The target is the growth inhibitor PemK from Halobacteria, or possibly one domain of it: MTDTNRFQKGDVFWAPDPFRRGSNPRLWVVLAADSLPYPGEEYLCAALTTSNLPRNFEVGDDWVSGKDPTKTSYCSPWVVATIKHDAVVNPQGKVTESFADEMIVECKQYLGPQ

The starting design is an 80-residue minibinder: MTEAEKAAEAVREALKIGPVAAADLIAEFNKPGEIDKVKEAVREVKRQGITEEEFRQALEQSPKYFPAKIFWLLDIYRKL

The two are predicted to dock like this:
């Protein structure tokens, strides 16, 4: 392992929402890491929530580790942010890379041009 | 007793079984308010004489860990 292998696609951690300063940390799933300009320092992430809203995607059986058995998590693929490594409060777990890839595909549908 | 002190005591008991048991216990402290439990638990691992290499091996043997979380805990170990 190298110093650049910190968080990777599919990893899940608690970190503040950069647009809601002062709020409690929320869960983020990493969509991109090594392809960003500052590998290991910044992560492109989508938010997780316990709200089953339209257009959310249930994580369900995609947890590899760290699932909270008392909650059902959903990913909101339009809620994206760049999260700094130093802002991570506590790693929770990991989801499959295939789930993260599905969220990337869904996020792209919002961006167009089509 | 503080929650962090309880975590250290639990780690001490788990280490009687082995370092993998301690690693498995530490993995459960994965909520944002539990970071102090993680730090105190790792401090106890170090205090009980488990070396960094022994701790890394235990973390790697546990199915509850992934590389980034292993590095996260090892960084904590090194700073304490």
């Amino acid at each position: 392992m190298t110093d650049t292998n910190r968080f990777q696609k599919g990893d899940v951690f608690w970190a503040p929402d950069p647009f809601r300063r002062g709020s409690n940390p929320r869960l983020w799933v990493v969509l991109a890491a090594d392809s960003l300009p500052y590998p290991g320092e910044e992560y492109l992430c989508a938010a997780l929530t316990t709200s089953n809203l339209p257009r959310n995607f249930e994580v369900g059986d995609d947890w590899v580790s760290g699932k909270d058995p008392t909650k059902t998590s959903y990913c909101s693929p339009w809620v994206v942010a760049t999260i700094k490594h130093d802002a991570v409060v506590n790693p929770q777990g990991k989801v499959t890379e295939s789930f993260a890839d599905e969220m990337i595909v869904e996020c792209k549908q919002y961006l167009g041009p089509q | 007793m503080t929650e962090a002190e309880k975590a250290a005591e639990a780690v001490r008991e788990a280490l009687k079984i082995g370092p993998v048991a301690a690693a498995d216990l530490i993995a459960e402290f994965n909520k944002p308010g539990e970071i102090d439990k993680v730090k105190e638990a790792v401090r106890e691992v170090k205090r009980q004489g488990i070396t960094e290499e022994e701790f890394r091996q235990a973390l790697e043997q546990s199915p509850k860990y992934f590389p980034a979380k292993i590095f996260w805990l090892l960084d904590i170990y090194r700073k304490l």

The site centres on the target strand from V89 to K94, along with nearby W14, P25 and the loops around N5 and S65. The binder meets it with a loop around position 30 and a second loop that runs into a helix, around positions 63 to 72. Every structure and binding verdict here comes from computation rather than experiment.

## Trial 1: N30H and K64R

Binder N30 hydrogen bonds to target W14 through its own backbone, and also to the backbone of target Q92. Binder K64 grazes target S65. Are N30H and K64R a gain, a loss or a wash?

A large predicted loss. H30 finds hydrogen bonds to target N90 and Q92, but binder K31 loses its salt bridge to target D68. The ring, now against D68, may displace its neighbour.

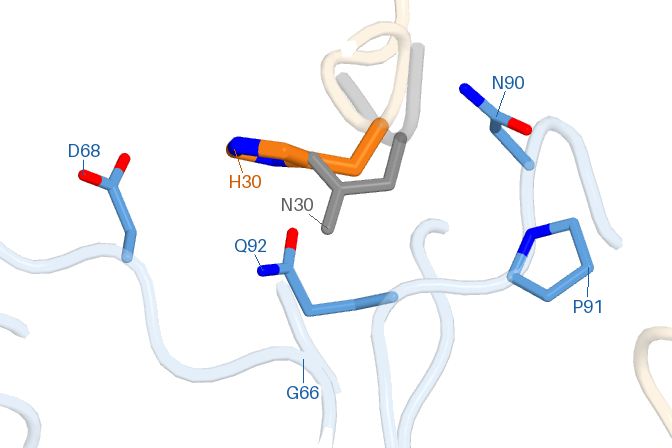
N30H near target G66, D68, N90, P91 and Q92, with the old side chain gray, the new one orange and target residues blue. These views use one predicted model apiece and draw its polar contacts as dashes; the discussion ignores those that don't recur across predictions.

## Trial 2: F29R and K64E

Binder F29 makes a backbone hydrogen bond to target N90, while K64 sits at the rim by target S65. After F29R and K64E, how does the binder compare with the start?

It is predicted to bind far worse. The variant cannot be placed reliably on the target, so there are no contacts to explain why.

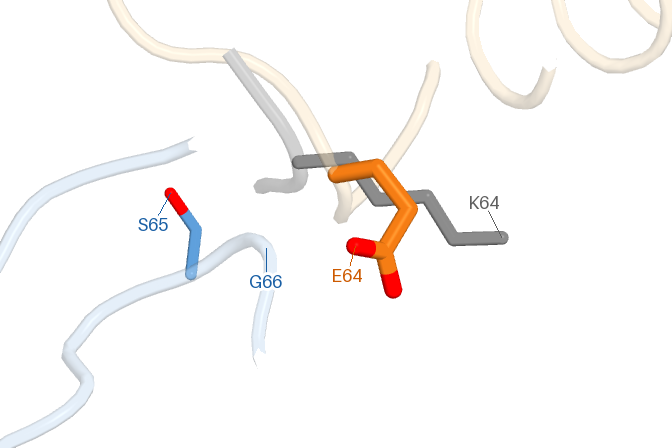
K64E beside target S65 and G66.

## Trial 3: I35Q, P67Q and F71L

Binder I35 rests against target N90 and F71 against target N5, while P67 has no lasting contact. What happens with I35Q, P67Q and F71L?

Predicted binding gets much weaker. Q35 moves to target V89, L71 only brushes target R6, and binder N30 loses its bond to the target Q92 backbone. Both contact patches seem to loosen.

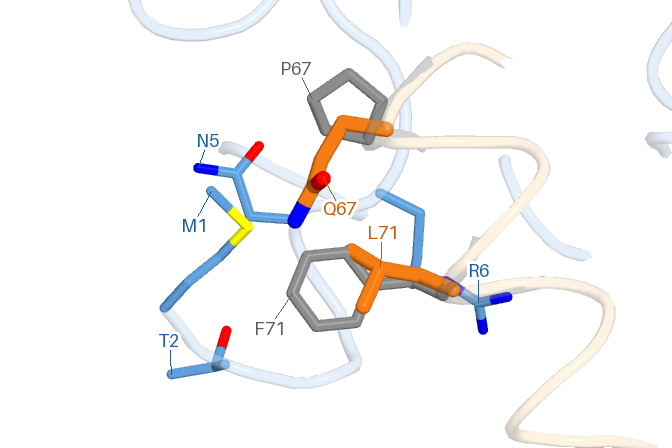
F71L and P67Q with target M1, T2, N5 and R6.

## Trial 4: P63S, A68L and K69L

Binder P63 skims target S65, A68 lies against target F7, and K69 against target P91. Should we worry that P63S, A68L and K69L might wreck binding?

Yes, binding is predicted to worsen sharply, and no dependable bound arrangement emerges. Leucine may be too bulky beside target F7, though any of the three could be responsible.

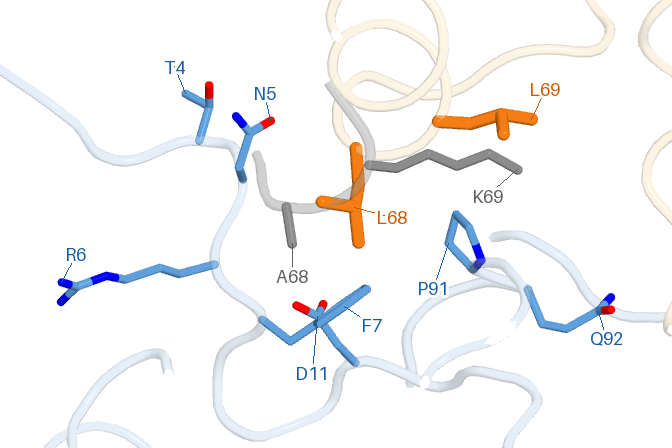
A68L and K69L among target N5, F7, D11, P91 and Q92.

## Trial 5: E28D and K31G

Binder E28 makes no persistent contact. K31 has a salt bridge to target D68 and a backbone hydrogen bond to target N90. Do E28D and K31G help, hurt or change nothing?

They help predicted binding, and both carry forward. G31 keeps the backbone bond, although the salt bridge goes and binder I35 leaves target N90. Lost contacts don't explain a gain, but glycine may let the loop settle more easily against the strand.

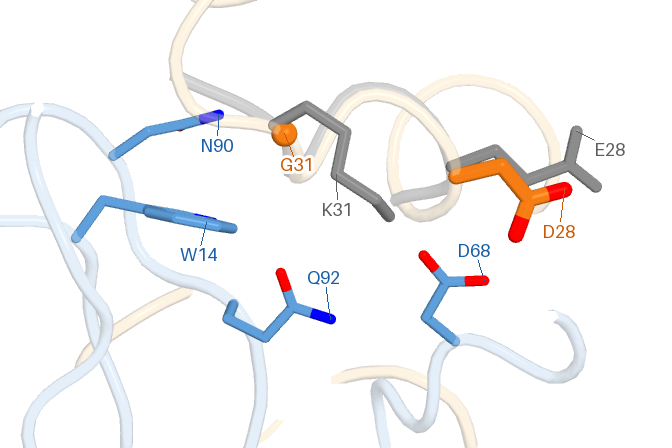
K31G and E28D with target W14, D68, N90 and Q92.

## Trial 6: I17T and F71S

Binder I17 has no regular partner on the target, and F71 leans on target N5. With I17T and F71S, how does the binder measure up to the best design so far?

It is predicted to bind better, and both substitutions stay. S71 touches target T4 and hydrogen bonds to the backbone and side chain of target N5, which binder P67 now also contacts. A small hydroxyl plausibly suits this polar loop better than a phenyl ring, though I17T may contribute.

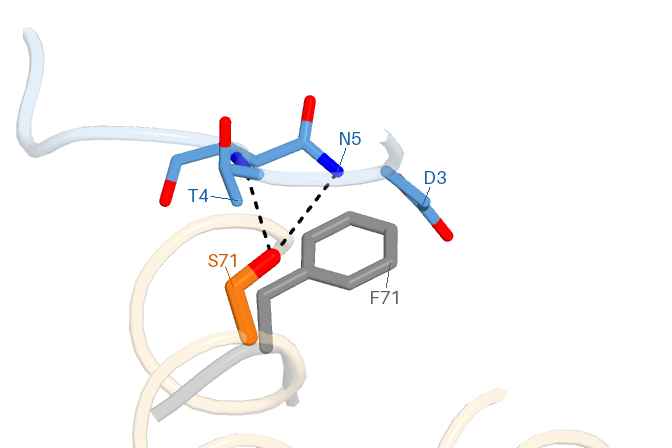
F71S beside target D3, T4 and N5.

## Trial 7: F29W and P67H

Binder F29 holds target N90 by a backbone hydrogen bond, and P67 sits against target N5. What do F29W and P67H do to binding?

It is predicted to weaken. W29 keeps the bond, but H67 only grazes target T4, and binder F66, A68 and W72 lose contact with target F7, R6 and V89 respectively. Replacing the proline may unsettle the start of the helix.

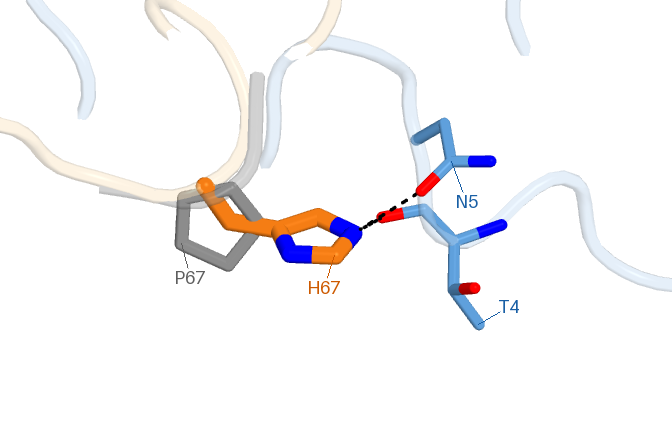
P67H near target T4 and N5.

## Trial 8: T2S, G33E and Y65M

None of binder T2, G33 and Y65 touches the target consistently. Is there reason to fear T2S, G33E and Y65M?

Yes, predicted binding falls steeply. The binder shifts, gaining backbone hydrogen bonds that include M65 to target K94, while losing those from F29 to target N90 and N30 to target W14. Residues outside the contact surface can apparently change how the loops dock.

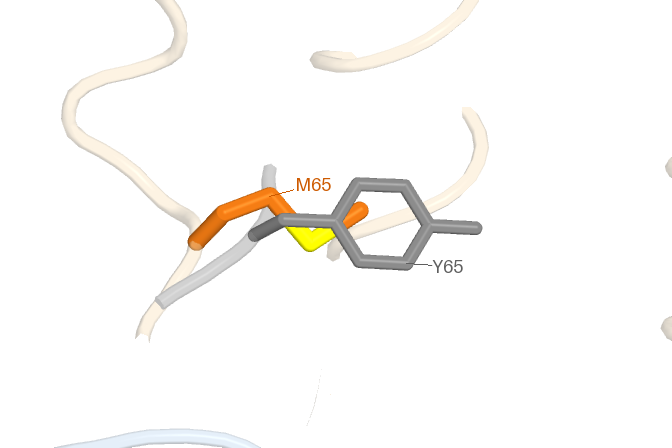
Y65M, with no target residue close enough to be drawn.

## Trial 9: K16R, P32Y and Y65M

Binder P32 nestles against target W14 and P25, while K16 and Y65 have no stable contacts. Do K16R, P32Y and Y65M come out ahead, behind or level?

Behind, in predicted binding. Y32 keeps the proline's partners, and the binder shifts again, with the M65 backbone bonding to target K94. Binder F29 and N30 lose their bonds to target N90 and W14, and the new contacts seemingly fail to compensate.

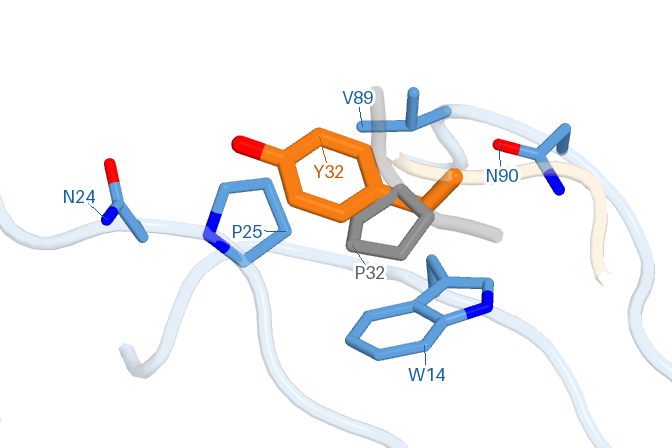
P32Y with target W14, N24, P25, V89 and N90.

## Trial 10: P32Y, G33E and Y65M

The best design so far still has P32 against target W14 and P25, with G33 and Y65 unengaged. How does a binder with P32Y, G33E and Y65M compare?

It is predicted to bind better, and all three carry forward. In a shifted pose, Y32 spans target W14, P25 and V89, and E33 also lies against W14. The binder backbone bonds to target K94 through M65 and to target Q92 through F29 and G31, while F29 gives up target N90.

Tyrosine and glutamate may cooperate around W14, since each fares worse with Y65M when the other is absent. Those trials also include T2S or K16R, however, so the comparison is imperfect.

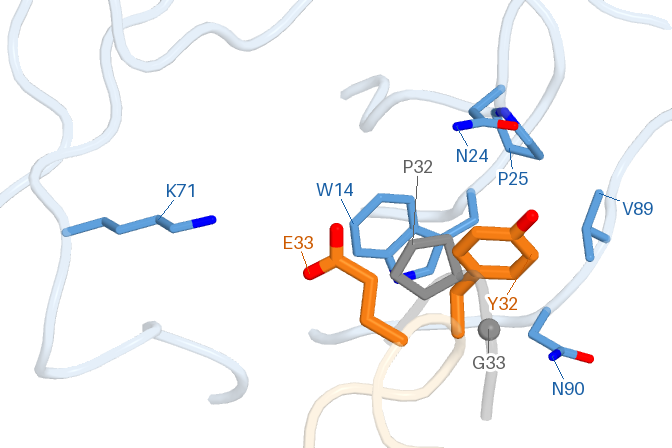
P32Y and G33E with target W14, N24, P25, K71, V89 and N90.

## Trial 11: G31D and F66H

Binder G31 makes backbone hydrogen bonds to target N90 and Q92. F66 sits among target F7, D11, P91, G93 and K94. What if we go with G31D and F66H?

Predicted binding gets much weaker, with no trustworthy placement to inspect. Aspartate might strain the glycine's loop, and the more polar histidine might fill the phenylalanine's niche poorly.

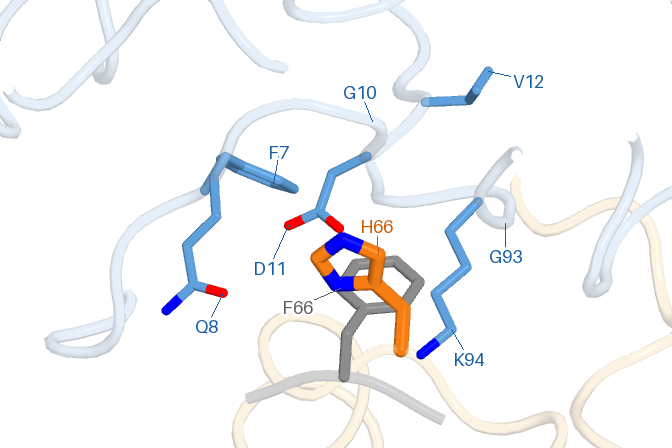
F66H, with the variant laid onto the earlier design's pose, near target F7, D11, G93 and K94.

## Trial 12: E33D, P63A and S71A

Binder E33 touches target W14, the P63 backbone bonds to target K94, and S71 now hydrogen bonds to target D3. Could E33D, P63A and S71A spoil binding?

Yes, it is predicted to suffer badly. A63 keeps its bond, but D33 leaves target W14 and A71 has no hydroxyl for target D3. Binder F29 and G31 also lose their bonds to the strand. Reach at 33 and hydrogen bonding at 71 may both help hold the pose.

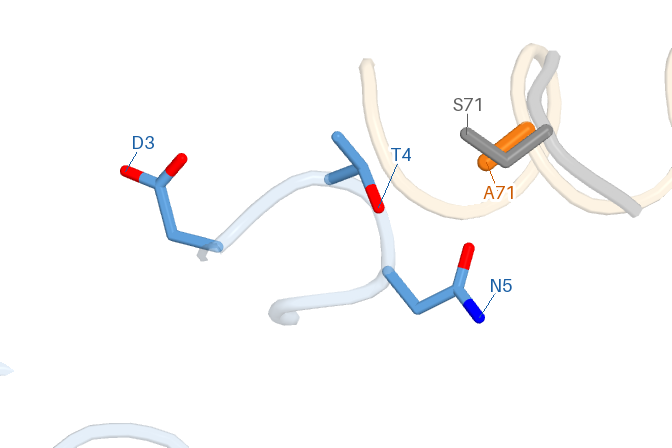
S71A beside target D3, T4 and N5.

## Trial 13: A27L and D75H

Binder A27 lightly brushes target S65, G66 and Q92, and D75 has no sustained contact. A quick check on A27L and D75H: gain, loss or wash?

A large predicted loss. Neither new side chain engages firmly, and binder M65 loses its backbone bond to target K94. The local contacts offer little explanation for so big a drop.

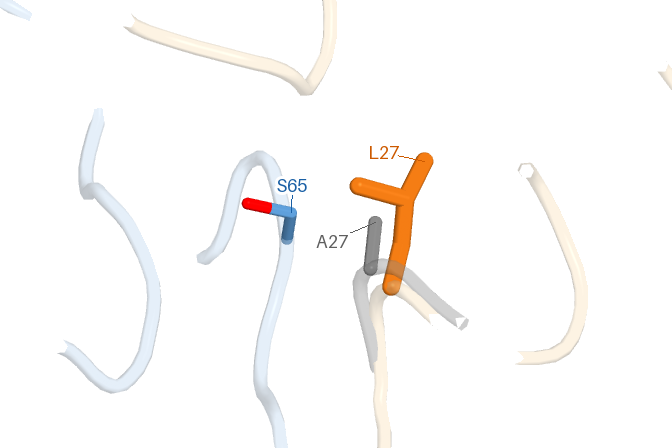
A27L near target S65.

## Trial 14: F29W and P67S

Binder F29 now bonds through its backbone to target Q92, and P67 just reaches target Q8. Where do F29W and P67S leave the binder against the best design so far?

Far behind in predicted binding. W29 loses the hydrogen bond, and S67 makes only glancing contact with target T4, R6 and Q8. The original residues may matter mainly for shaping the backbone.

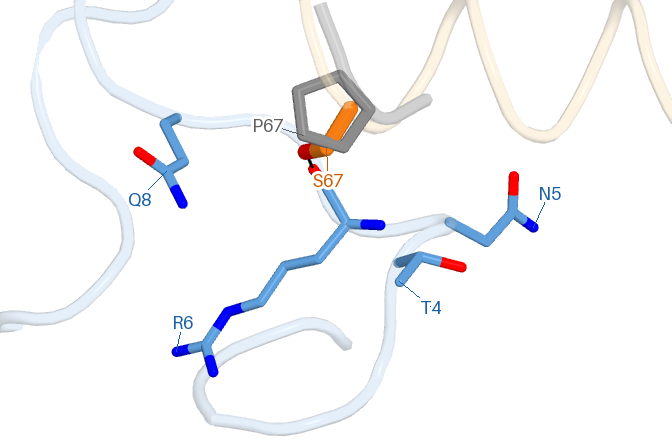
P67S with target T4, N5, R6 and Q8.

## Trial 15: F29Q and N30Q

Next to binder F29 and its bond to target Q92, N30 now only skims target W14 and Q92. What becomes of binding with F29Q and N30Q?

It is predicted to weaken greatly. Q30 hydrogen bonds to target Q92 and the target K67 backbone, but Q29 loses its bond, and binder G31 and W72 lose theirs to target N90. The new polar contacts may pull the loop out of alignment.

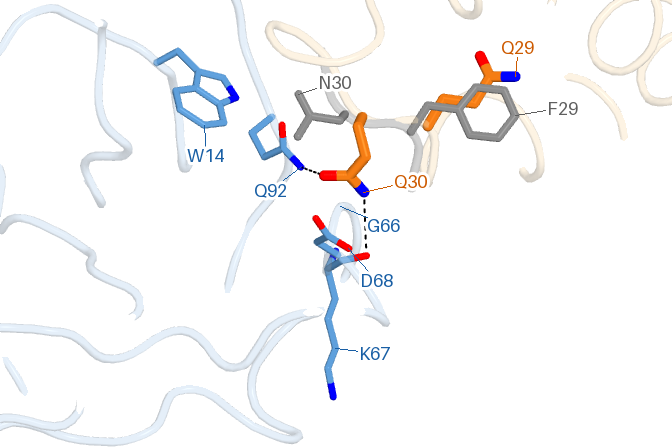
N30Q and F29Q with target W14, G66, K67, D68 and Q92.

## Trial 16: Y32F and F66S

Binder Y32 covers target W14, P25 and V89, while F66 fills the space between target F7 and the strand. Should Y32F and F66S make us nervous?

Yes, predicted binding is far worse. F32 keeps the tyrosine's partners, but S66 scarcely reaches target D11 and K94, and binder F29 loses its bond to target Q92. Removing the ring at 66 is the likelier cause, though it is not tested alone.

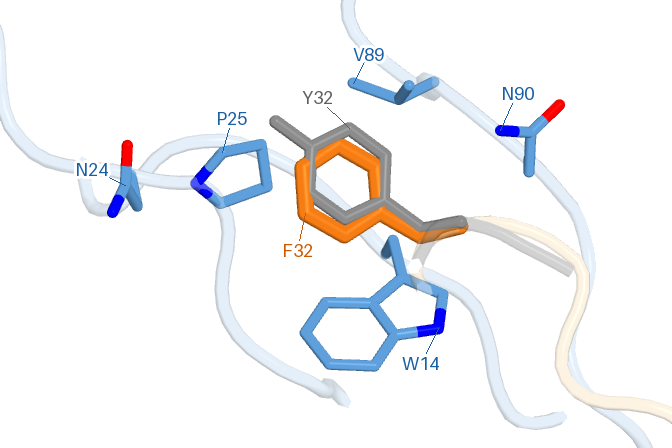
Y32F with target W14, N24, P25, V89 and N90.

## Trial 17: G31W and Y32M

The backbone of binder G31 bonds to target N90 and Q92, and Y32 lies over target W14, P25 and V89. Do G31W and Y32M add up to a gain, a loss or neither?

A large predicted loss, even though both positions keep those contacts and W31 adds packing against target N90 and P91. Binder E33 trades target W14 for a salt bridge with target K71, while binder P63 and W72 lose hydrogen bonds to target K94 and N90. Making room for tryptophan may cost more elsewhere than it earns locally.

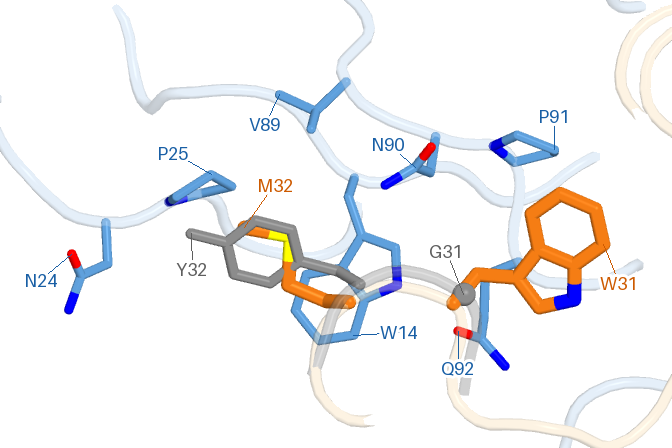
Y32M and G31W with target W14, P25, V89, N90, P91 and Q92.

## Trial 18: Y32P and F66S

Binder Y32 sits on the target W14 patch, and F66 in the niche by target F7 and G93. Following Y32P and F66S, how does the binder compare with the best design so far?

It is predicted to bind far worse. P32 touches the same target residues, but the binder shifts, S66 merely grazes target V88 and V89, and binder F29 and G31 lose their bonds to target Q92. This again fits an anchoring role for F66.

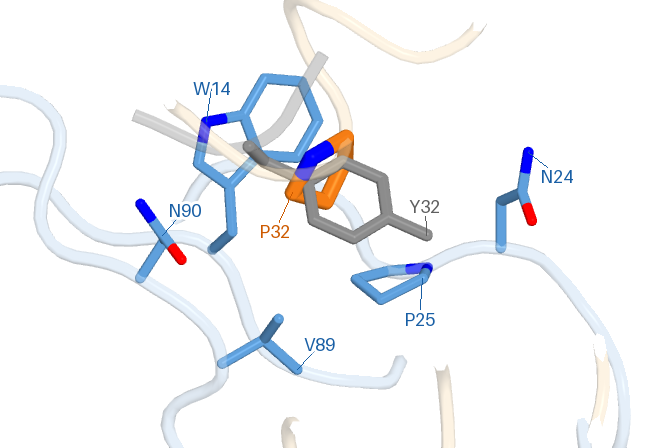
Y32P with target W14, N24, P25, V89 and N90.

## What this target wants

The best design overall comes from trial 10 and carries I17T, E28D, K31G, P32Y, G33E, Y65M and F71S. It is predicted to bind far better than the start, with a confidently modelled interface.

Its sequence is: MTEAEKAAEAVREALKTGPVAAADLIADFNGYEEIDKVKEAVREVKRQGITEEEFRQALEQSPKMFPAKISWLLDIYRKL

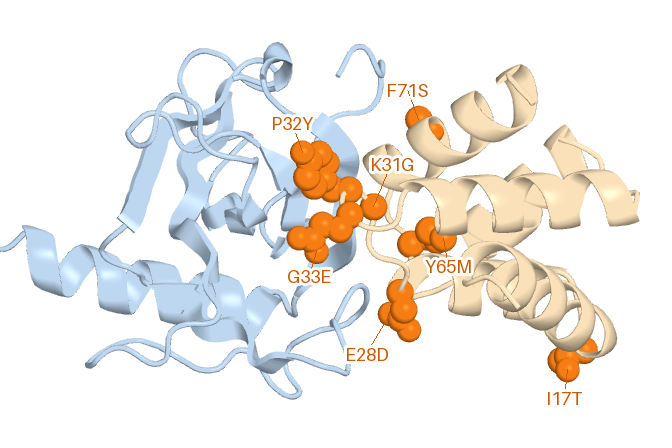
The whole final complex, with the target pale blue, the binder pale orange and side chains that differ from the start as orange spheres.

The predictions favor a binder whose backbone hydrogen bonds to the target strand: positions 29 and 31 to target Q92, 31 to N90, and 63 and 65 to K94. At the edge, binder D28 and K64 bond to target G66 and S65. Loop shape therefore seems important, with glycine preferred at 31, phenylalanine at 29 and proline at 67.

For side chains, they favor phenylalanine at 66 between target F7 and the strand, and tyrosine at 32 together with glutamate at 33 around target W14. A small hydroxyl at 71 suits target D3 and N5. Binder A68 fits against target F7, while binder K69 and W72 lie against target P91, although W72 is never varied.

They disfavor small or polar residues at 66, a shorter acid at 33, added bulk at 27, 30, 31 or 68, and new contacts that come at the expense of the final hydrogen bonds to the strand. Every trial changes several residues at once, so these preferences are inferences from combinations.